Side-chain changes in a nanobody designed against RaiA

The target was ribosome-associated translation inhibitor RaiA from a candidate division WOR-3 bacterium: MDIVITAKNFEVTDALKEYIEKRLGVLDKFANYIVSVELTMEEQRGRYSGTLVVKVKGQTLTVKATEKDPYILVDEIKDRIKHQMVKYEEKLQDRRA

The starting binder was a nanobody (VHH): QVQLVESGGGLVQAGGSLRLSCAASGFTFSSNSMHWYRQAPGKEREWVAAITSRGDFSHYADSVKGRFTISRDNAKNTVYLQMNSLKPEDTAVYYCNVLLVITATLIEDYWGQGTQVTVSA

Structure prediction before any mutation:
Amino acid sequence: MDIVITAKNFEVTDALKEYIEKRLGVLDKFANYIVSVELTMEEQRGRYSGTLVVKVKGQTLTVKATEKDPYILVDEIKDRIKHQMVKYEEKLQDRRA
Amino acid sequence: QVQLVESGGGLVQAGGSLRLSCAASGFTFSSNSMHWYRQAPGKEREWVAAITSRGDFSHYADSVKGRFTISRDNAKNTVYLQMNSLKPEDTAVYYCNVLLVITATLIEDYWGQGTQVTVSA
Repeated sequence: MDIVITAKNFEVTDALKEYIEKRLGVLDKFANYIVSVELTMEEQRGRYSGTLVVKVKGQTLTVKATEKDPYILVDEIKDRIKHQMVKYEEKLQDRRA
Repeated sequence: QVQLVESGGGLVQAGGSLRLSCAASGFTFSSNSMHWYRQAPGKEREWVAAITSRGDFSHYADSVKGRFTISRDNAKNTVYLQMNSLKPEDTAVYYCNVLLVITATLIEDYWGQGTQVTVSA
């Protein structure tokens, strides 16, 4: 799926873009629920902050993290969104039951 | 008050193993990634490993890949560093570290006092 990537105050290299797409590929198994995926990143004083917004049917899932390295940032964001997507899917199953 | 307390260092022969622990308090441990750094005498502190807040992903410096394993136990507020196949160049003080977002404009690193690891030839 397509991820909209926005960065402020630093360059998203081709290597980092490939890493983002590979690591957030965990969202592909939820593609039937997902409307859009947007990752916003910013660097300030050697710290990297990121916000991932995943719009799904009926709600918006948002995770944030701040790290000293952009690759660690991406993995922390992956870790948090994977947890939220599992919880979202469980709620859908409960409502359909 | 944030506290990080490292333990498990010591003297070990080359090829040996040690397991370091870092007990954390004063912040929400399970909401933060954790790091290990080390500092050899006369050298700058260098990053060694990191683990995500839930523990699903880990990162390592090239010099330790395949030999060191970072892990965490969020129920015990503890992060670990398993060090295998130790070499004399691994001799350093090892530090536990967390980066905390205190306010929207205040982001600070916190460090433990460190634990000495000495690897003899």

Residues are numbered sequentially along each chain, not by an antibody scheme. Every structure and every effect on binding came from computational prediction, and none was measured.

The site had two parts. The binder's CDR2 loop lay against a helical face where the target's acidic Asp75, Glu76 and Asp79 were bordered by Arg23, Tyr71, Ile72, Lys78, Arg80 and His83. CDR3 met the target's strand residues Arg47, Thr66 and Glu67 and its loop residue Lys68, while CDR1 touched both parts. Each trial altered the working design, meaning the best so far, and changes were carried forward only where stated.

1. The T52V, H59D variant was predicted to be a far worse binder than the starting design. In CDR2, Thr52 had rested against the target's acidic residues and hydrogen-bonded to Asp79, while His59 had touched target Tyr71 and Ile72 and hydrogen-bonded to Asp75. The variant could not be placed reliably. Losing a hydroxyl or adding a carboxylate on this acidic face could each have been responsible.

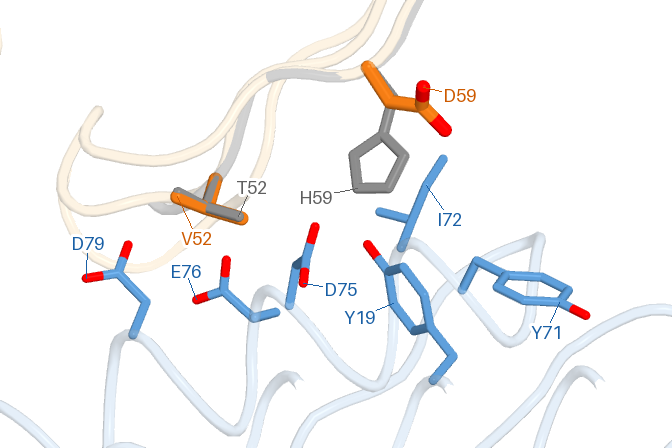
T52V and H59D laid onto the earlier pose, with old side chains gray, new ones orange and target residues, including Tyr71, Ile72, Asp75 and Asp79, blue. Here and below, any dashes link polar atoms that lie close in one sampled model; the description keeps to bonds found in a majority of the models.

2. When R54Q was introduced into CDR2, predicted binding was essentially unchanged. Glutamine kept the backbone hydrogen bond and packing with target Asp79 but gave up arginine's contacts with target His83. A positive charge therefore seemed dispensable here.

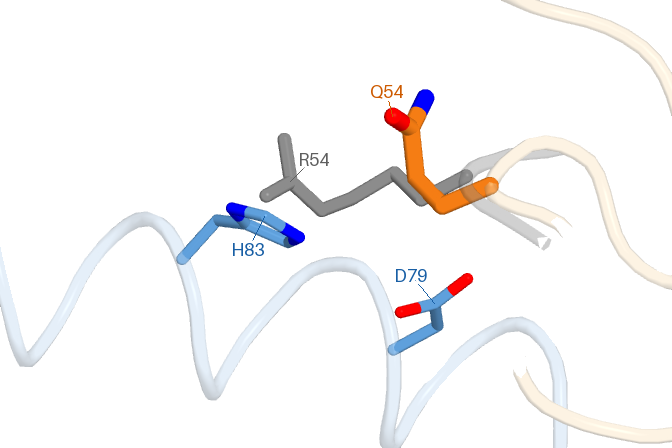
R54Q with target Asp79 and His83.

3. D109Y was computed to be strongly affinity-reducing. Asp109 in CDR3 had formed salt bridges with target Arg47 and Lys68, which neutral tyrosine cannot make, and no dependable binding mode emerged. The design at this stage apparently relied on that charge pairing.

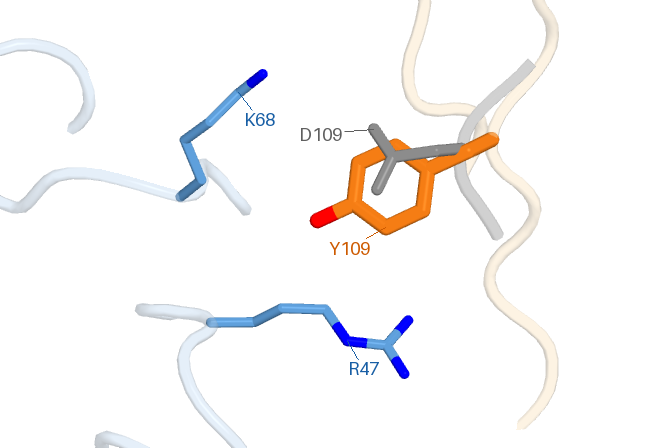
D109Y with target Arg47 and Lys68.

4. As a result of D56S, predicted affinity increased. Asp56 in CDR2 had held its negative charge close to target Asp79. Serine hydrogen-bonded to that residue instead, although binder Thr52 lost its own bond to it. Replacing repulsion with a neutral donor probably explained the gain, and D56S entered the working design.

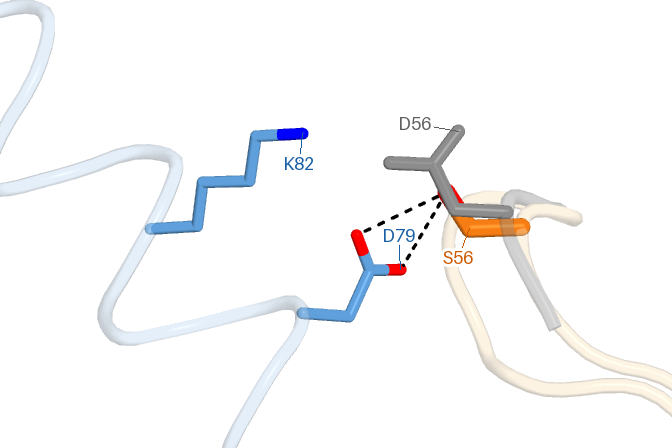
D56S with target Asp79 and Lys82.

5. The S53G, R54G variant was modelled as a much poorer binder than the working design. The CDR2 glycines made backbone hydrogen bonds to target Glu76 and Asp79, but serine's side-chain bond to Glu76 and arginine's contacts with His83 disappeared. Adjacent glycines may also have loosened the loop. The cost could not be assigned to either change alone.

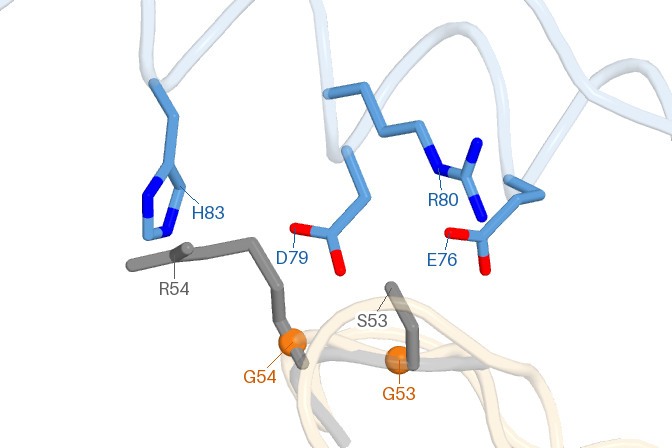
S53G and R54G with target Glu76, Asp79, Arg80 and His83.

6. Introducing S31T left predicted binding about the same. This CDR1 position hydrogen-bonded to target Arg80 through its backbone before and after, so the added methyl group presumably had little to contribute.

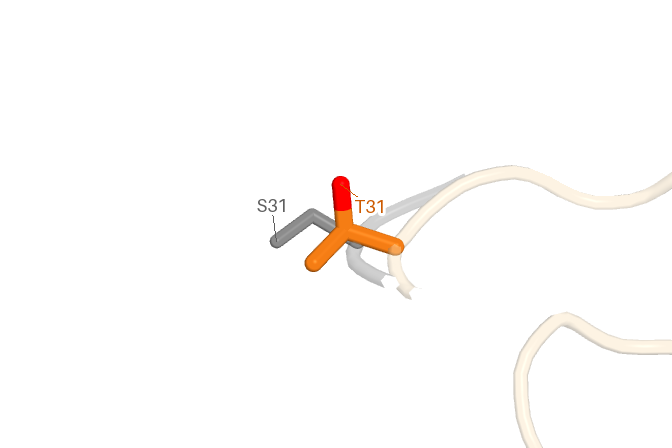
S31T, with no target residue near enough to be drawn.

7. R54Y was predicted to be affinity-enhancing. Tyrosine lost arginine's hydrogen bond to target His83 but lay against Arg80 as well as Asp79 and His83. Its backbone bonded to Asp79, and binder Thr52 regained its bond there. A flat, uncharged ring plausibly suited this patch of mixed charges, and the change was kept.

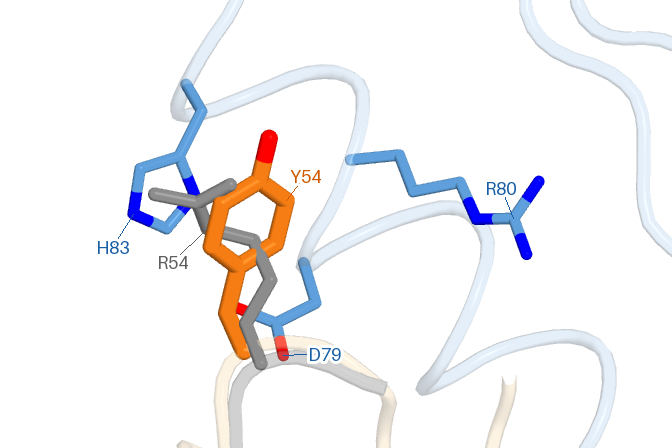
R54Y with target Asp79, Arg80 and His83.

8. As a result of Y54R and L99P, computed affinity fell sharply. The first change undid the preceding gain. In CDR3, Leu99 had covered target Arg47, Thr66 and Glu67, whereas proline made no lasting contact, and binder Ile107 lost its backbone hydrogen bond to Arg47. Proline may have added to the loss by distorting the loop.

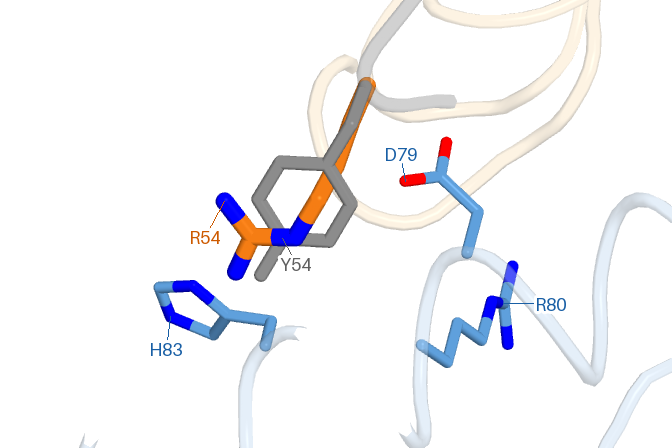
Y54R with target Asp79, Arg80 and His83.

9. The D109Y variant, now carrying Tyr54 and Ser56, was predicted to be as good a binder as the working design. Tyrosine leaned on target Arg47 in place of the salt bridges, and binder Tyr37 and Asn97 lost their hydrogen bonds to target Lys68. However, binder Trp47 reached Lys68, and binder His35 bonded to target Glu67. The contrast with trial 3 suggested that the improved CDR2 let the interface absorb this change.

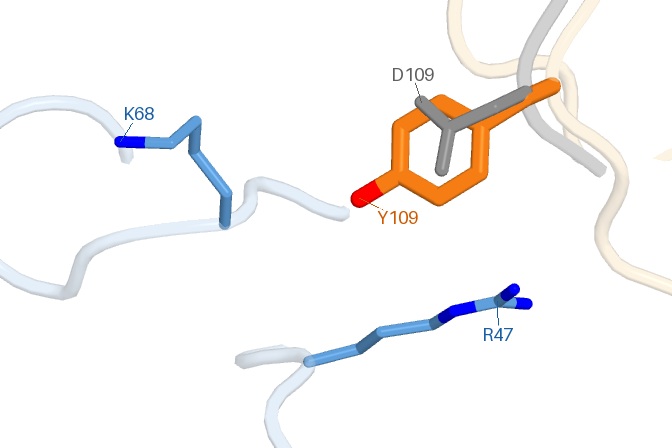
D109Y with target Arg47 and Lys68.

10. When S33R was introduced, predicted binding was greatly weakened. The small Ser33 in CDR1 had hydrogen-bonded to target Glu67, and with arginine the binder's placement became uncertain. Although the charge complemented nearby acids, there was probably too little room for so long a side chain.

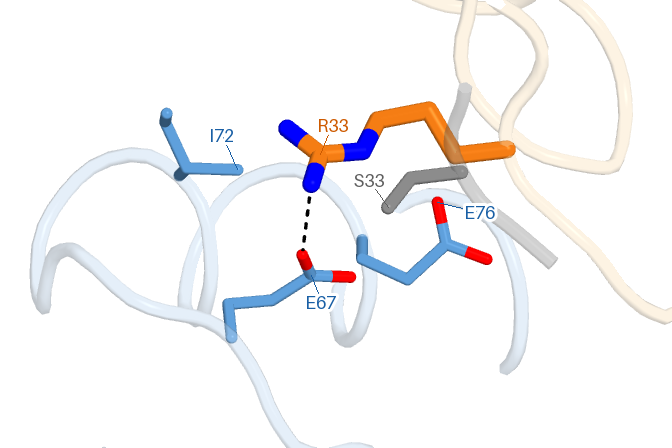
S33R with target Glu67, Ile72 and Glu76.

11. L99Y with V101L was computed to be affinity-neutral. In CDR3, Tyr99 retained target Arg47 and Glu67 and exchanged Thr66 for Lys68. Leu101 reached target Lys64, where valine had only grazed Thr66. Elsewhere, binder His35 and Trp47 gained contacts while Tyr37, Phe57 and His59 lost some, so gains and losses may have cancelled.

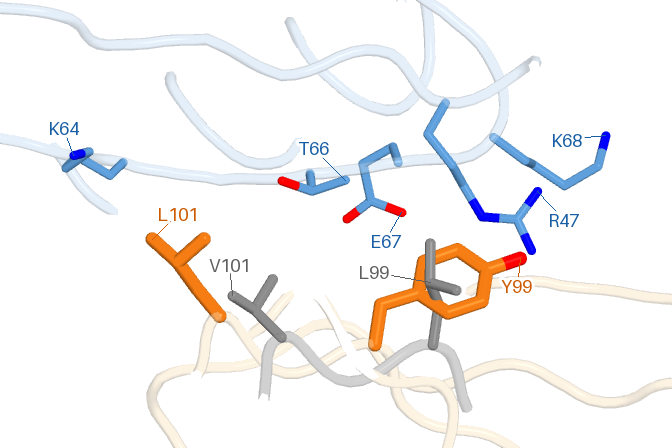
L99Y and V101L with target Arg47, Lys64, Thr66, Glu67 and Lys68.

12. After S31L, predicted affinity held. The CDR1 backbone bond to target Arg80 was lost, and leucine merely brushed Glu76 and Arg80, while binder Gly55 gained a backbone bond to target Asp79. As with threonine, side-chain identity here seemed to matter little.

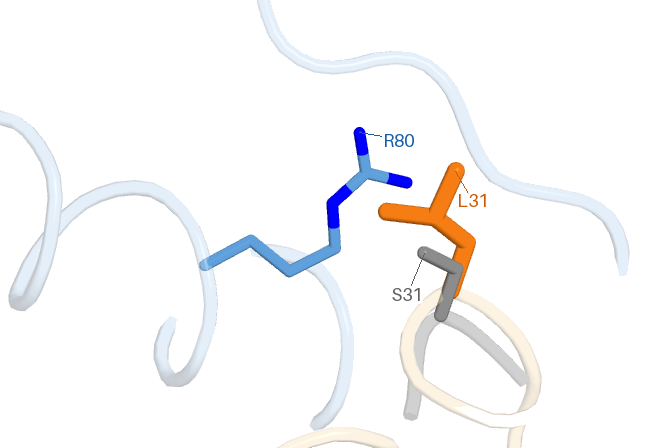
S31L with target Arg80.

13. The S33T variant was expected to bind about as well as the working design. Threonine preserved the hydrogen bond to target Glu67 and added another to Glu76, while binder Tyr54 lost its backbone bond to target Asp79. A slightly larger hydroxyl-bearing residue apparently fitted, without net benefit.

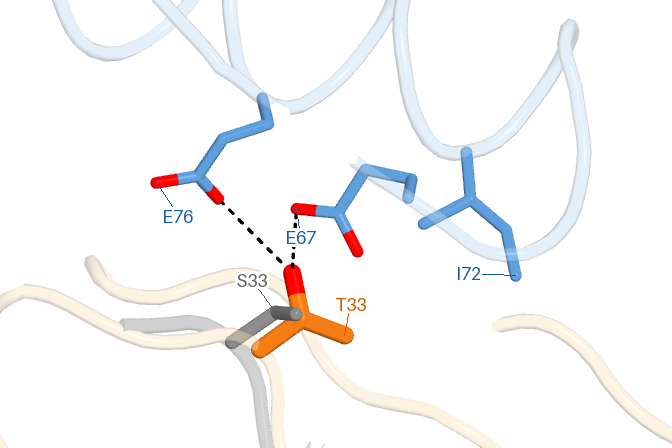
S33T with target Glu67, Ile72 and Glu76.

14. With Y54D introduced, modelled binding was severely weakened. The ring's contacts with target Asp79, Arg80 and His83 gave way to a carboxylate close to Asp79, and binder Thr52 and Phe57 also lost some packing. Repulsion like that relieved in trial 4, together with the lost surface, was the likely cause.

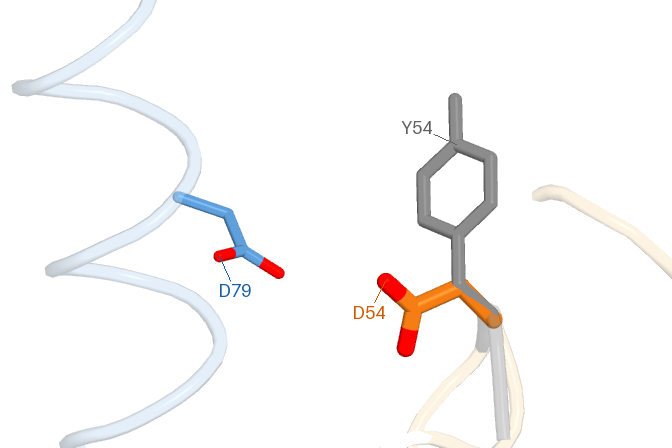
Y54D with target Asp79, the old binder laid onto the new pose.

15. G55D with F57L was predicted to be strongly affinity-reducing. In CDR2, Asp55 formed a salt bridge with target Lys82 but brought negative charge beside Asp79, which glycine had scarcely touched, and binder Ser56 lost its hydrogen bond there. Leu57 kept phenylalanine's contacts with target Asp75 and Lys78 but not Arg23 or Asp79. Repulsion, reduced packing or both may have outweighed the new bridge.

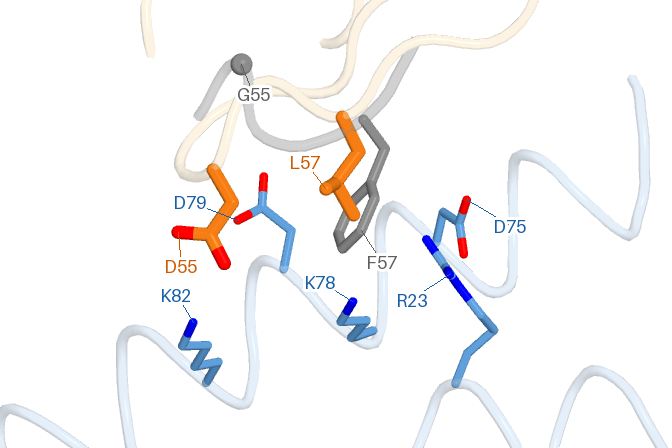
G55D and F57L with target Arg23, Asp75, Lys78, Asp79 and Lys82.

16. As a result of S31T and T52R, predicted affinity dropped steeply. No reliable complex was obtained, so new contacts could not be read. Because S31T had been neutral earlier, T52R was the likelier cause. Binder Thr52 had nestled among target Asp75, Glu76 and Asp79, where arginine probably could not fit despite its favorable charge.

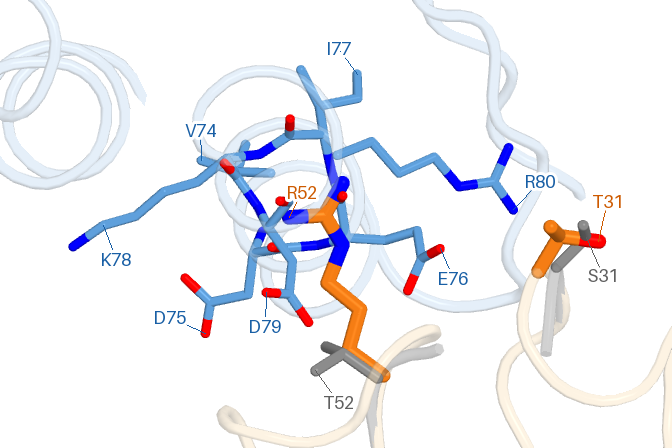
S31T and T52R laid onto the earlier pose, with target residues Val74 through Arg80.

17. The Y54R, F57S variant was modelled as an equally good binder compared with the working design. Arg54 contacted only target His83, while Ser57 traded phenylalanine's broad packing for a hydrogen bond to target Arg23 and continued contact with Asp75. Since arginine had been inferior to tyrosine at 54, the polar residue at 57 seemed to compensate.

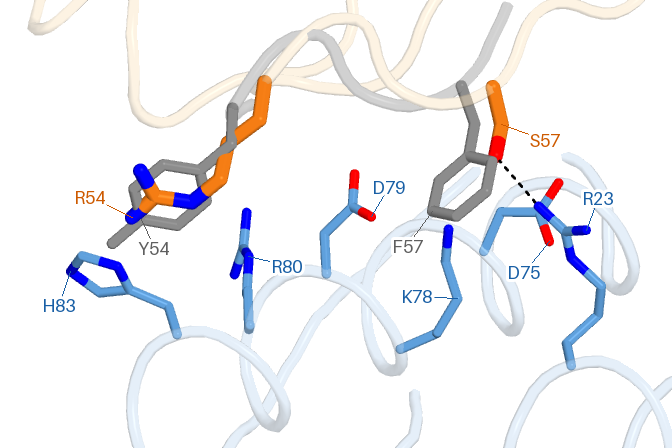
Y54R and F57S with target Arg23, Asp75, Lys78, Asp79, Arg80 and His83.

18. When Y54H and F57D were introduced, predicted binding improved. His54 lost tyrosine's contact with target Arg80 but stayed against Asp79 and His83 and added a side-chain hydrogen bond to Asp79. Asp57 formed salt bridges with target Arg23 and Lys78, which phenylalanine had only lain against, despite the nearby like charge of Asp75. Binder His35 gained contacts with target Glu67 and Ile72, while binder Tyr37 and Asn97 lost their bonds to target Lys68. Better polar matching was a plausible explanation, though neither change was tested alone. Both were kept.

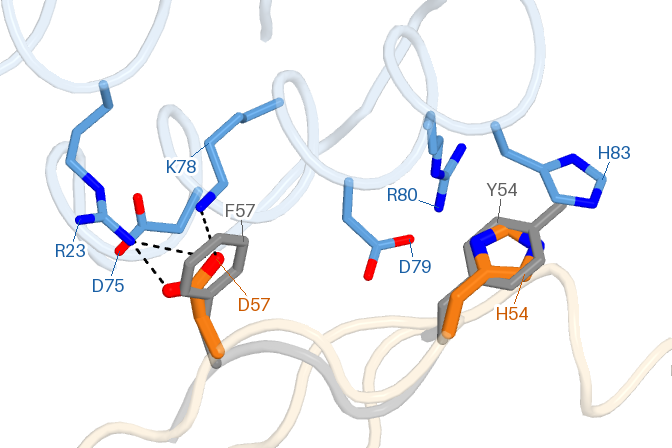
Y54H and F57D with target Arg23, Asp75, Lys78, Asp79, Arg80 and His83.

19. S33V with D57R was computed to be affinity-reducing. Val33 replaced the hydrogen bond to target Glu67 with packing against Glu67, Ile72 and Glu76. Arg57 paired with target Asp75 but forfeited the bridges to Arg23 and Lys78 and set a positive charge near Arg23. Either change could have caused the decline.

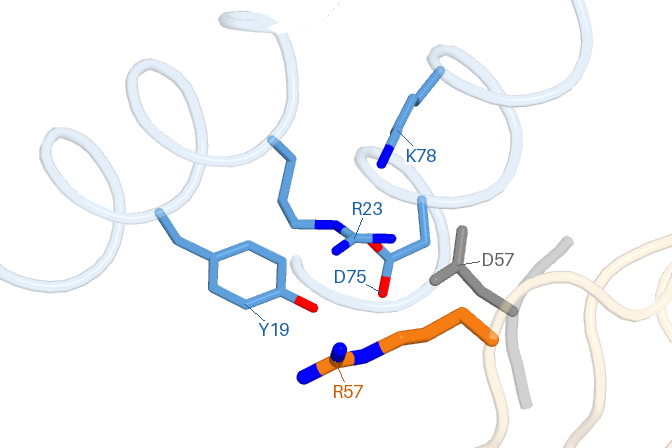
D57R with target Tyr19, Arg23, Asp75 and Lys78.

The best design came from trial 18, carried R54H, D56S and F57D relative to the start, and was predicted to bind far better than the starting nanobody: QVQLVESGGGLVQAGGSLRLSCAASGFTFSSNSMHWYRQAPGKEREWVAAITSHGSDSHYADSVKGRFTISRDNAKNTVYLQMNSLKPEDTAVYYCNVLLVITATLIEDYWGQGTQVTVSA

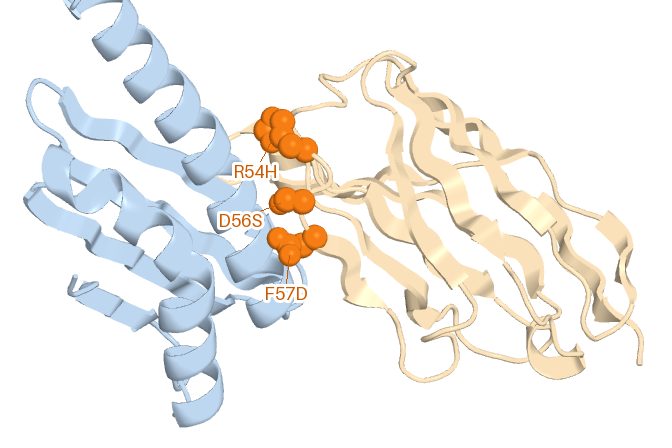
The final complex, with the target pale blue, the binder pale orange and side chains differing from the start as orange spheres.

Overall, the predictions favored a binder whose CDR2 matched the target's helical face residue by residue. That meant small hydrogen-bonding side chains at binder positions 52, 53 and 56 facing target Glu76 and Asp79, tyrosine or histidine at 54 against target Asp79 and His83, and, alongside His54, aspartate at 57 between target Arg23 and Lys78. Binder His59 extended this surface, serine or threonine suited 33, and position 31 was permissive. In CDR3, Leu99 and Ile107 covered the target's strands and Asp109 paired with its Arg47 and Lys68, a pairing that became replaceable once CDR2 had improved. The predictions disfavored acids near target Asp79 at binder positions 54 to 56 and arginine at 33 or 52, as well as the combinations that put glycines at 53 and 54, aspartate at 59 or proline at 99.